# Side-chain recognition between a minibinder and Nocardia tryptophan 2,3-dioxygenase

A tryptophan stands out in one loop of the target site, closing a run of arginine, histidine, proline and glycine. The target was tryptophan 2,3-dioxygenase from Nocardia, and its partner was a three-helix minibinder of 63 residues.

Target sequence: MGTDHDGMTYAEYLHLDRVLDAQYPRAEPEEHDELMFIIHHQVTELWFKLLLHEVAATRTAFRADAADWAALSRAARVLTHMNDQWRVLDTLTPEAFHRFRHALGSASGLFSVQYRALEYLLGKRHPGWNAVAATDADQPSVFDEFLRFLHRRGHPVPDRYLHRDWRDRRDTGPQLDRVLERICARGGDERLLCEELAAIDGLLREWRLRHLQLVERLLGGSPGTGGTAGVGYLKMTVDDLHFPELARFTCDPNA

Starting binder sequence: MKYSKKQIALFMRLEYGWEIEDYFKDDGIKIKNLDDDELVDVSEKYFDDNGIDIEEIIDEFMV

All structures and binding effects came from computer modelling, and none was measured. Each candidate was made from, and compared with, the best design up to that point, called the parent sequence. Every residue cited with a number above 63 belongs to the target, and the rest belong to the binder.

## Candidate 1

The short version for tryptophan 18 to tyrosine with isoleucine 31 to valine was no predicted change in binding. In the binder's first helix, Trp18 had rested against target His126, Pro127 and Arg169, and the smaller tyrosine ring kept the latter two. Binder loop position 31 touched Pro127 with either side chain, although Glu21 lost its contact there. These conservative substitutions apparently preserved enough packing, and the starting design remained the parent sequence.

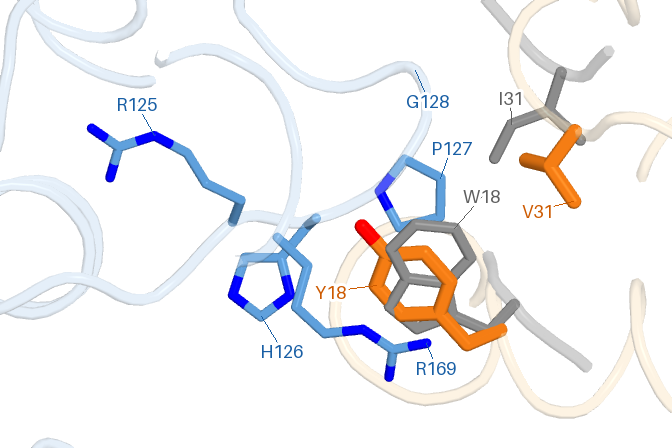
Tryptophan 18 to tyrosine and isoleucine 31 to valine, with old side chains gray, new ones orange, and target residues including His126, Pro127 and Arg169 blue. These views use one predicted model apiece and draw its polar contacts as dashes; the discussion ignores those that don't recur across predictions.

## Candidate 2

In the model, glutamine 7 to aspartate with tryptophan 18 to tyrosine rendered the binder no more or less sticky toward the target. Gln7, in the first helix, had lain against target Phe111, whereas the shorter aspartate only grazed Phe111 and Ser106. Tyr18 again retained Pro127 and Arg169. Binder Glu15 gained a salt bridge to Arg208, perhaps offsetting contacts lost by Lys2 and Ile58. Neither substitution was kept.

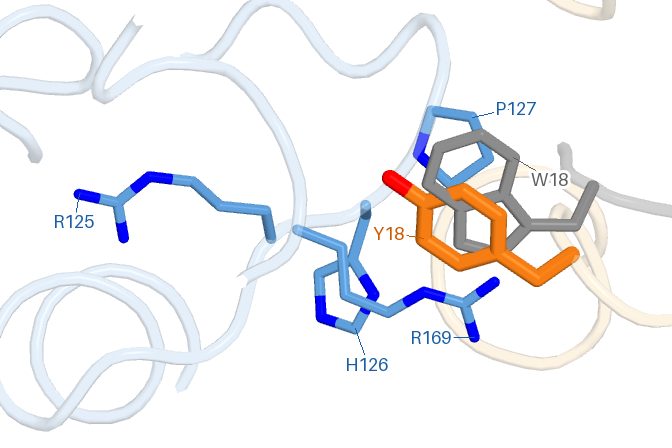
Tryptophan 18 to tyrosine beside target Arg125, His126, Pro127 and Arg169.

## Candidate 3

Tyrosine 3 to phenylalanine was evaluated, and this binder was predicted to bind as strongly as the parent sequence. Either ring at this loop position leaned on target Ser106, suggesting that the hydroxyl contributed little. Neighbouring Lys2 lost its hydrogen bond to the Gly105 backbone without evident cost. The parent sequence stood.

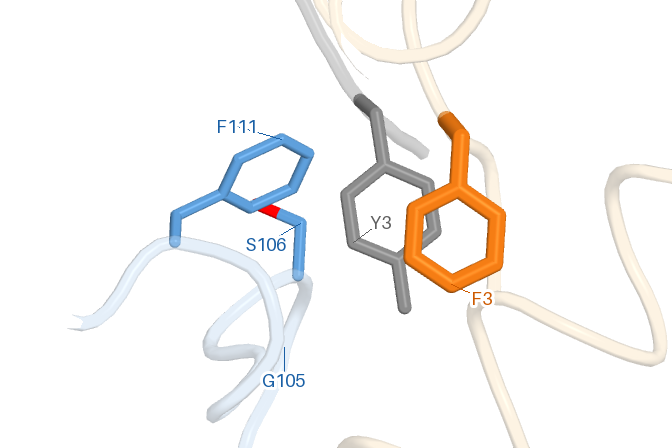
Tyrosine 3 to phenylalanine near target Gly105, Ser106 and Phe111.

## Candidate 4

For glutamate 60 to tyrosine with phenylalanine 61 to leucine, the prediction in short was far better binding. In the third helix, Glu60 had touched only target Val215, while tyrosine spread across Val215, Glu216, Leu219 and Leu234. An aromatic ring plausibly suited this largely nonpolar patch better than a carboxylate did. Position 61 exchanged Leu110 and a backbone hydrogen bond with Gly109 for packing against Leu234.

The binder also shifted, giving up contacts near its amino terminus and bringing its Tyr16 against target Tyr233, Met236 and Thr237. Neither substitution could be credited alone, and both entered the parent sequence.

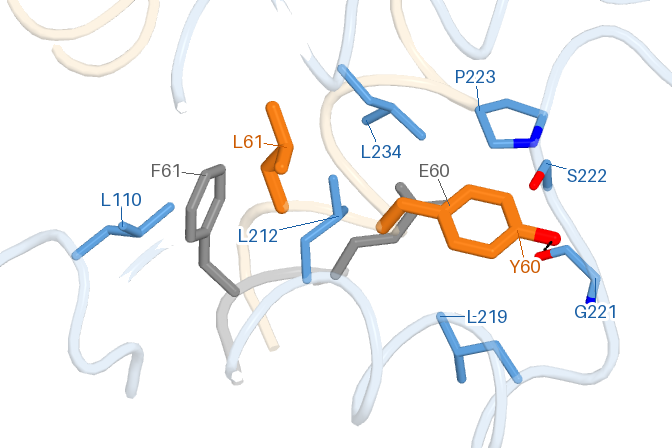
Glutamate 60 to tyrosine and phenylalanine 61 to leucine among target Leu110, Leu212, Leu219 and Leu234.

## Candidate 5

As modelled, glutamine 7 to leucine made the binder less sticky toward the target. In the new pose, Gln7 had formed a hydrogen bond to target Ser106, which leucine could not supply, and the replacement settled against Phe111 instead. Binder Phe11 and Glu15 gained contacts with Tyr233, but Tyr16 lost its hydrogen bond to that residue and Asn50 its packing. The cost may have lain in this wider rearrangement. Gln7 was retained.

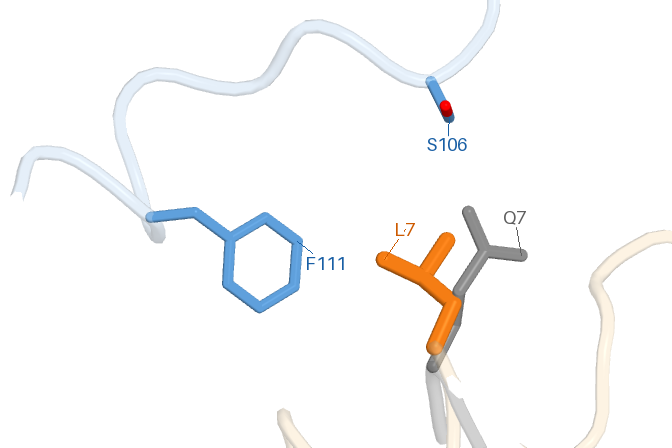
Glutamine 7 to leucine beside target Ser106 and Phe111.

## Candidate 6

On evaluation, leucine 14 to glutamate gave a binder expected to bind far more weakly than the parent sequence. Leu14, in the first helix, had nestled among target Arg116, His126 and Trp129. Glutamate kept the backbone hydrogen bond to His126 but no longer packed against it, and binder Tyr16 lost its hydrogen bond to Tyr233. Stripping water from a carboxylate here was probably costly, even beside an arginine. The substitution was dropped.

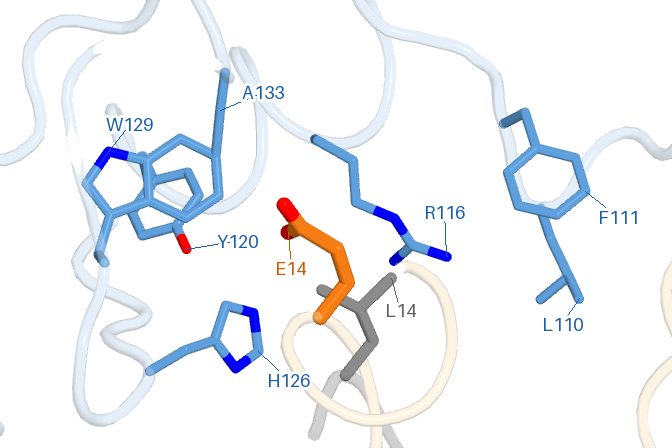
Leucine 14 to glutamate among target Phe111, Arg116, His126 and Trp129.

## Candidate 7

In brief, arginine 13 to glutamine with leucine 61 to histidine left predicted binding unchanged. Arg13, in the first helix, had touched target Gly128, whereas glutamine made hydrogen bonds to the backbone of Pro127 and Trp129. His61 kept Leu234 and added Thr237. Meanwhile binder Glu15 came close to the similarly charged Glu119, which may have cancelled any benefit. Neither substitution was carried forward.

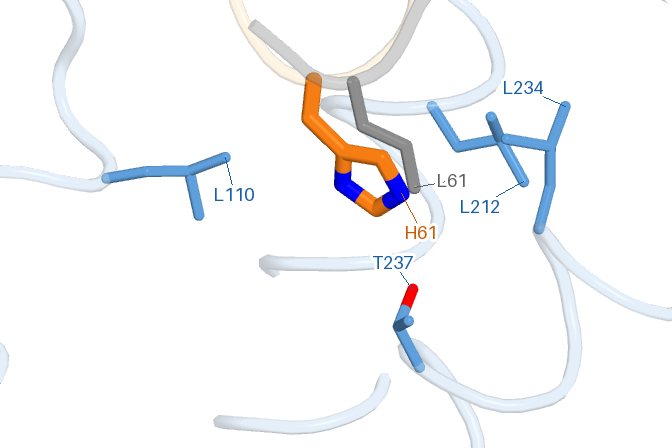
Leucine 61 to histidine near target Leu110, Leu212, Leu234 and Thr237.

## Candidate 8

In the calculation, tryptophan 18 to aspartate with tyrosine 46 to serine rendered the binder far less sticky toward the target. Trp18 had made a hydrogen bond to the backbone of target Arg125 while covering His126, Pro127 and Arg169. Tyr46, in the second helix, had lain against Tyr233. The candidate could not be placed reliably, so its contacts were unknown. Losing two aromatic surfaces was a plausible cause, though their shares could not be separated. Both original residues stayed.

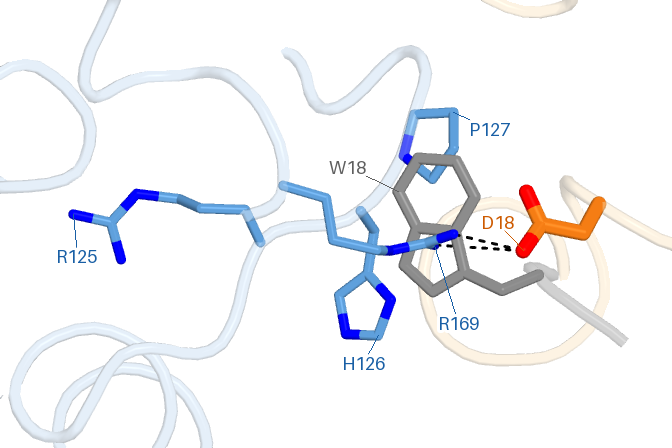
Tryptophan 18 to aspartate with target Arg125, His126, Pro127 and Arg169.

## Candidate 9

Tyrosine 16 to methionine was assessed, and its computed binding was far weaker than that of the parent sequence. From the first helix, Tyr16 had formed a hydrogen bond to the backbone of target Tyr233 and packed against Tyr233, Met236 and Thr237. Methionine kept only the Tyr233 packing. A flexible chain with no hydroxyl apparently could not do both jobs of the phenol, and tyrosine was retained.

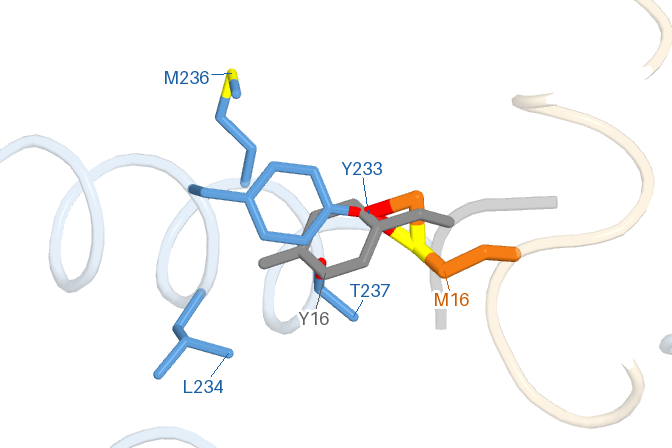
Tyrosine 16 to methionine beside target Tyr233, Leu234, Met236 and Thr237.

## Candidate 10

The short version for phenylalanine 11 to tryptophan was better predicted binding. In the first helix, Phe11 had reached only target Leu110, while the larger indole also met Ser108 and Phe111, probably covering this stretch more fully. A backbone hydrogen bond to Ser108 passed from binder Met62 to Leu61, and Gln7 lost its bond to Ser106. Trp11 joined the parent sequence.

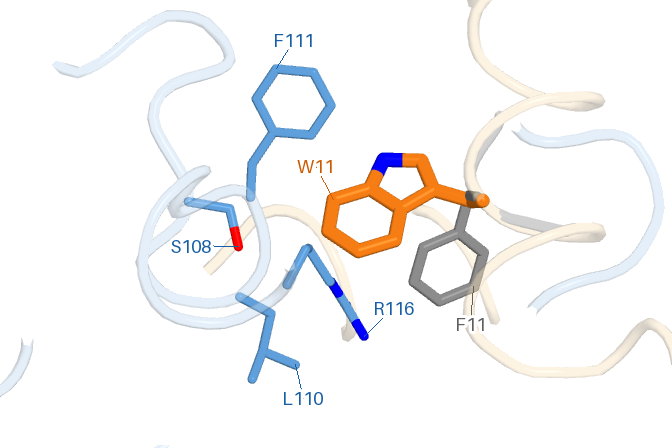
Phenylalanine 11 to tryptophan near target Ser108, Leu110, Phe111 and Arg116.

## Candidate 11

Modelled with Trp11 in place, leucine 14 to glutamate made the binder far less sticky toward the target. Glutamate found a hydrogen bond to target Tyr120 and stayed against Arg116, but surrendered the leucine's packing with His126 and Trp129. Binder Tyr16 again lost its bond to Tyr233. The same result in two backgrounds suggested that the site preferred a nonpolar occupant. Leu14 remained.

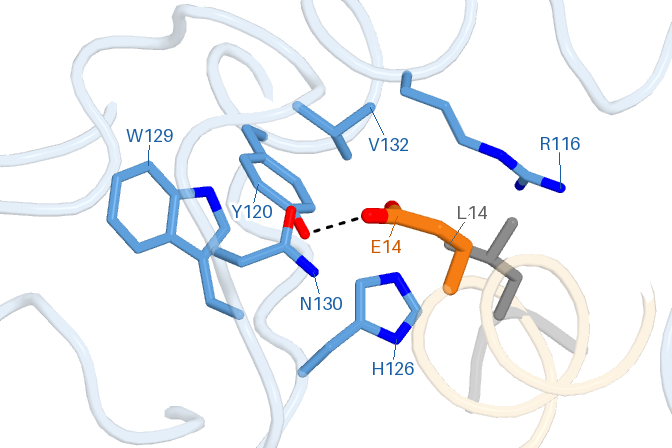
Leucine 14 to glutamate among target Arg116, Tyr120, His126 and Trp129.

## Candidate 12

Tryptophan 11 to leucine and tryptophan 18 to aspartate were evaluated together, and the binder was predicted to bind more weakly than the parent sequence. Leu11 held target Leu110 but lost Ser108 and Phe111. Asp18 formed a salt bridge with Arg169 but released the loop from Arg125 to Pro127. The ion pair seemingly did not repay the combined loss of ring surface, and neither substitution was kept.

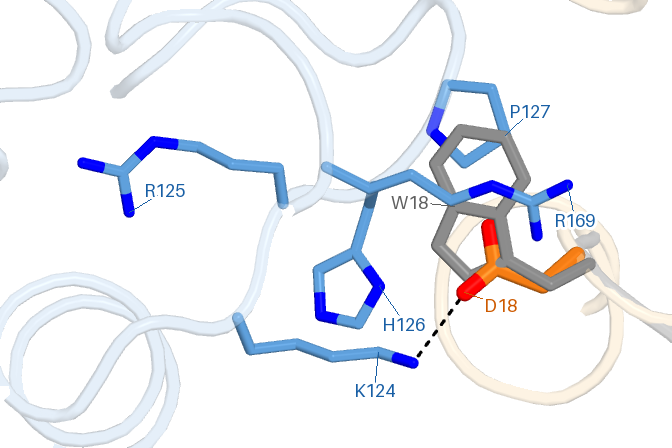
Tryptophan 18 to aspartate beside target Arg125, His126, Pro127 and Arg169.

## Candidate 13

For phenylalanine 47 to valine, the prediction in short was far worse binding. Phe47 had extended from the second helix to target Tyr233, whereas valine made no lasting contact with the target. The binder shifted, so that Trp11 met Tyr233 and Tyr16 lost both its packing and its hydrogen bond there. The phenyl ring may therefore have helped to set the whole pose. It was retained.

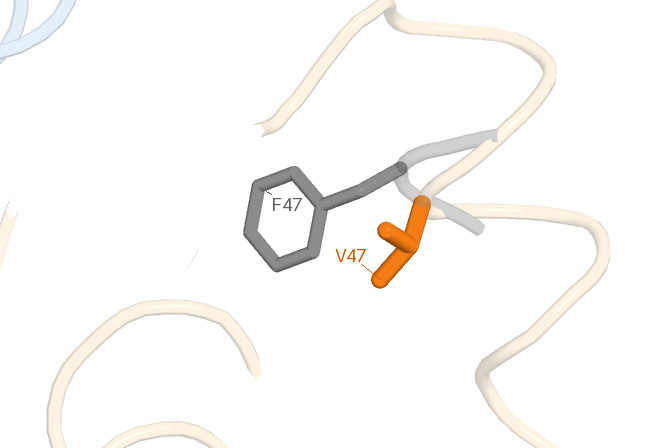
Phenylalanine 47 to valine, with the old binder laid onto the new pose and no target residue near enough to draw.

## Candidate 14

In the model, leucine 14 to tryptophan rendered the binder far less sticky toward the target. The indole stayed against target Arg116 but packed with Phe111 and Val132 in place of His126 and Trp129. The pose moved, costing binder Trp11 its contacts with Ser108 and Phe111, and Tyr16 its hydrogen bond. Nonpolar character alone thus seemed insufficient, and the ring was probably too bulky. The parent sequence kept leucine.

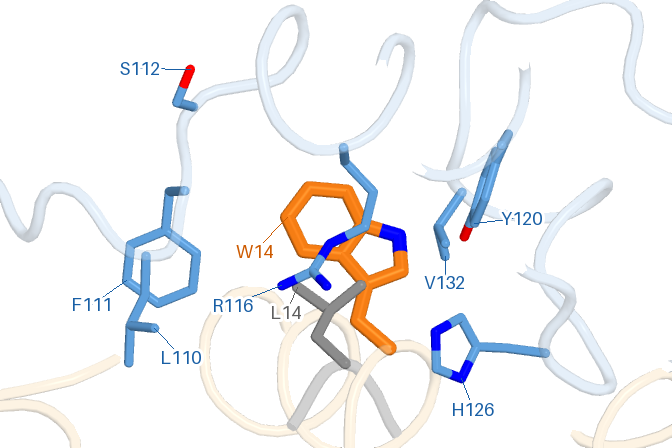
Leucine 14 to tryptophan among target Phe111, Arg116, His126 and Val132.

## Candidate 15

On evaluation, leucine 61 to phenylalanine gave a binder expected to bind more strongly than the parent sequence. This restored the starting residue in the third helix. Leu61 had made a backbone hydrogen bond to target Ser108, while phenylalanine merely brushed Arg208, Leu234 and Thr237, so its own contacts did not explain the gain. The effect may have been indirect, since binder Arg13 now reached Trp129 and Leu14 reached Phe111. Phe61 was carried forward.

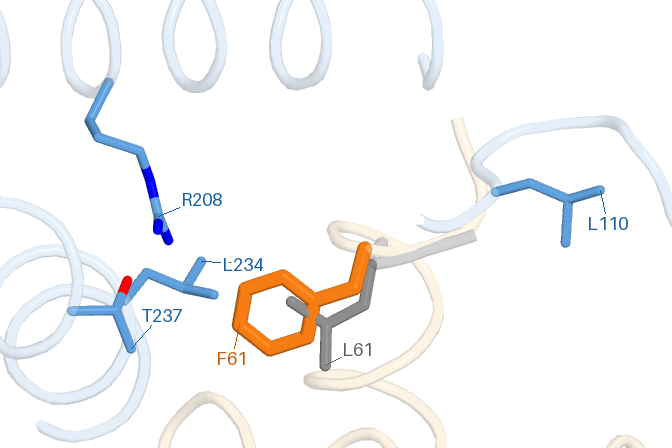
Leucine 61 to phenylalanine near target Leu110, Arg208, Leu234 and Thr237.

## Candidate 16

In brief, glutamate 19 to phenylalanine left predicted binding unchanged. Both side chains lay against target Met236 from the first helix, and the ring also reached Asp240. However, binder Tyr16 lost Met236, and Asp22 lost its salt bridge to Arg169. Gains and losses appeared to balance, and Glu19 stayed.

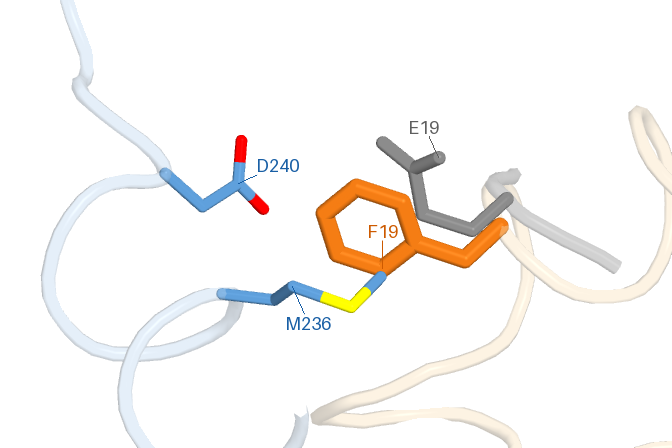
Glutamate 19 to phenylalanine beside target Met236 and Asp240.

## Candidate 17

As computed, leucine 10 to lysine made the binder far less sticky toward the target. Leu10, in the first helix, had rested against the rings of target Phe111 and Trp129. No dependable pose emerged with lysine, so a mismatch between its charge and this nonpolar surface could only be inferred. The substitution was dropped.

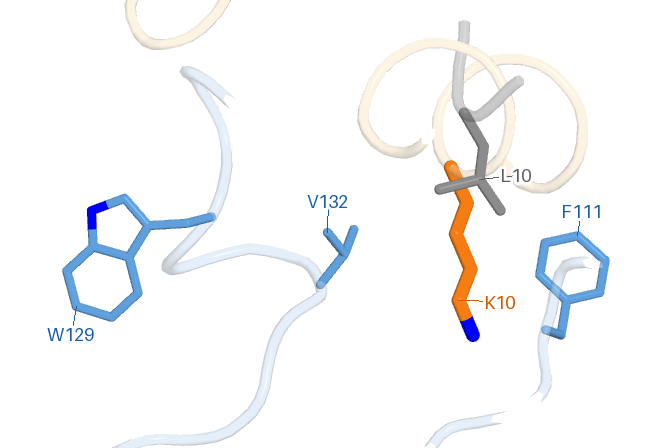
Leucine 10 to lysine with target Phe111, Trp129 and Val132.

## Candidate 18

Phenylalanine 47 to tryptophan was evaluated, and this binder was predicted to bind far more weakly than the parent sequence. Phe47 had packed against target Tyr233, but the placement of the candidate was too uncertain to assign contacts. Taken with the valine result, this suggested a close fit that accepted neither a much smaller side chain nor a larger one. Phe47 remained.

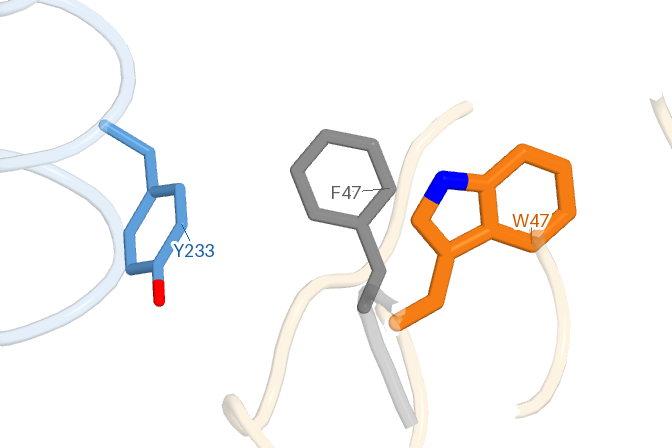
Phenylalanine 47 to tryptophan beside target Tyr233, with the candidate laid onto the earlier design's pose.

## What the target asked of a binder

The best design overall was candidate 15, with this sequence: MKYSKKQIALWMRLEYGWEIEDYFKDDGIKIKNLDDDELVDVSEKYFDDNGIDIEEIIDYFMV

It was predicted to bind far better than the start, through a confidently modelled interface. Because position 61 had returned to phenylalanine, it differed only by phenylalanine 11 to tryptophan and glutamate 60 to tyrosine.

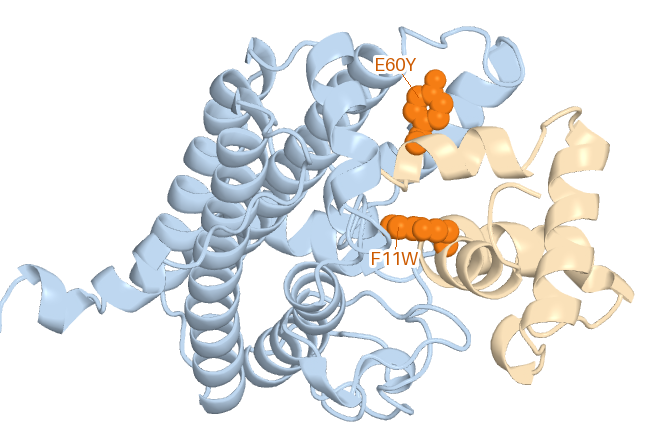
The whole final complex, with the target pale blue, the binder pale orange, and side chains that differ from the start as orange spheres.

In the binder's first helix, the predictions favored leucines at positions 10 and 14 against target Phe111 and Trp129, and a broad tryptophan ring at 11 beside Phe111. They also favored an aromatic residue at 18 against Pro127 and Arg169, where tyrosine was tolerated in the starting pose. Binder Glu15 and Asp22 paired with target arginines, although neither was varied.

Around target Tyr233, the preferred arrangement had tyrosine at 16, supplying both packing and a hydrogen bond, and phenylalanine at 47, accompanied by Tyr46 and Asn50. In the third helix, it had phenylalanine at 61 and tyrosine at 60 across Val215, Leu219 and Leu234, though that tyrosine was never introduced alone.

The predictions weighed against lysine at 10, glutamate or tryptophan at 14, methionine at 16, leucine at 7, valine or tryptophan at 47, and paired substitutions that removed the ring at 18 along with another. On the whole, they favored aromatic and aliphatic side chains sized to each patch of the target, with charge kept out of the closely packed positions.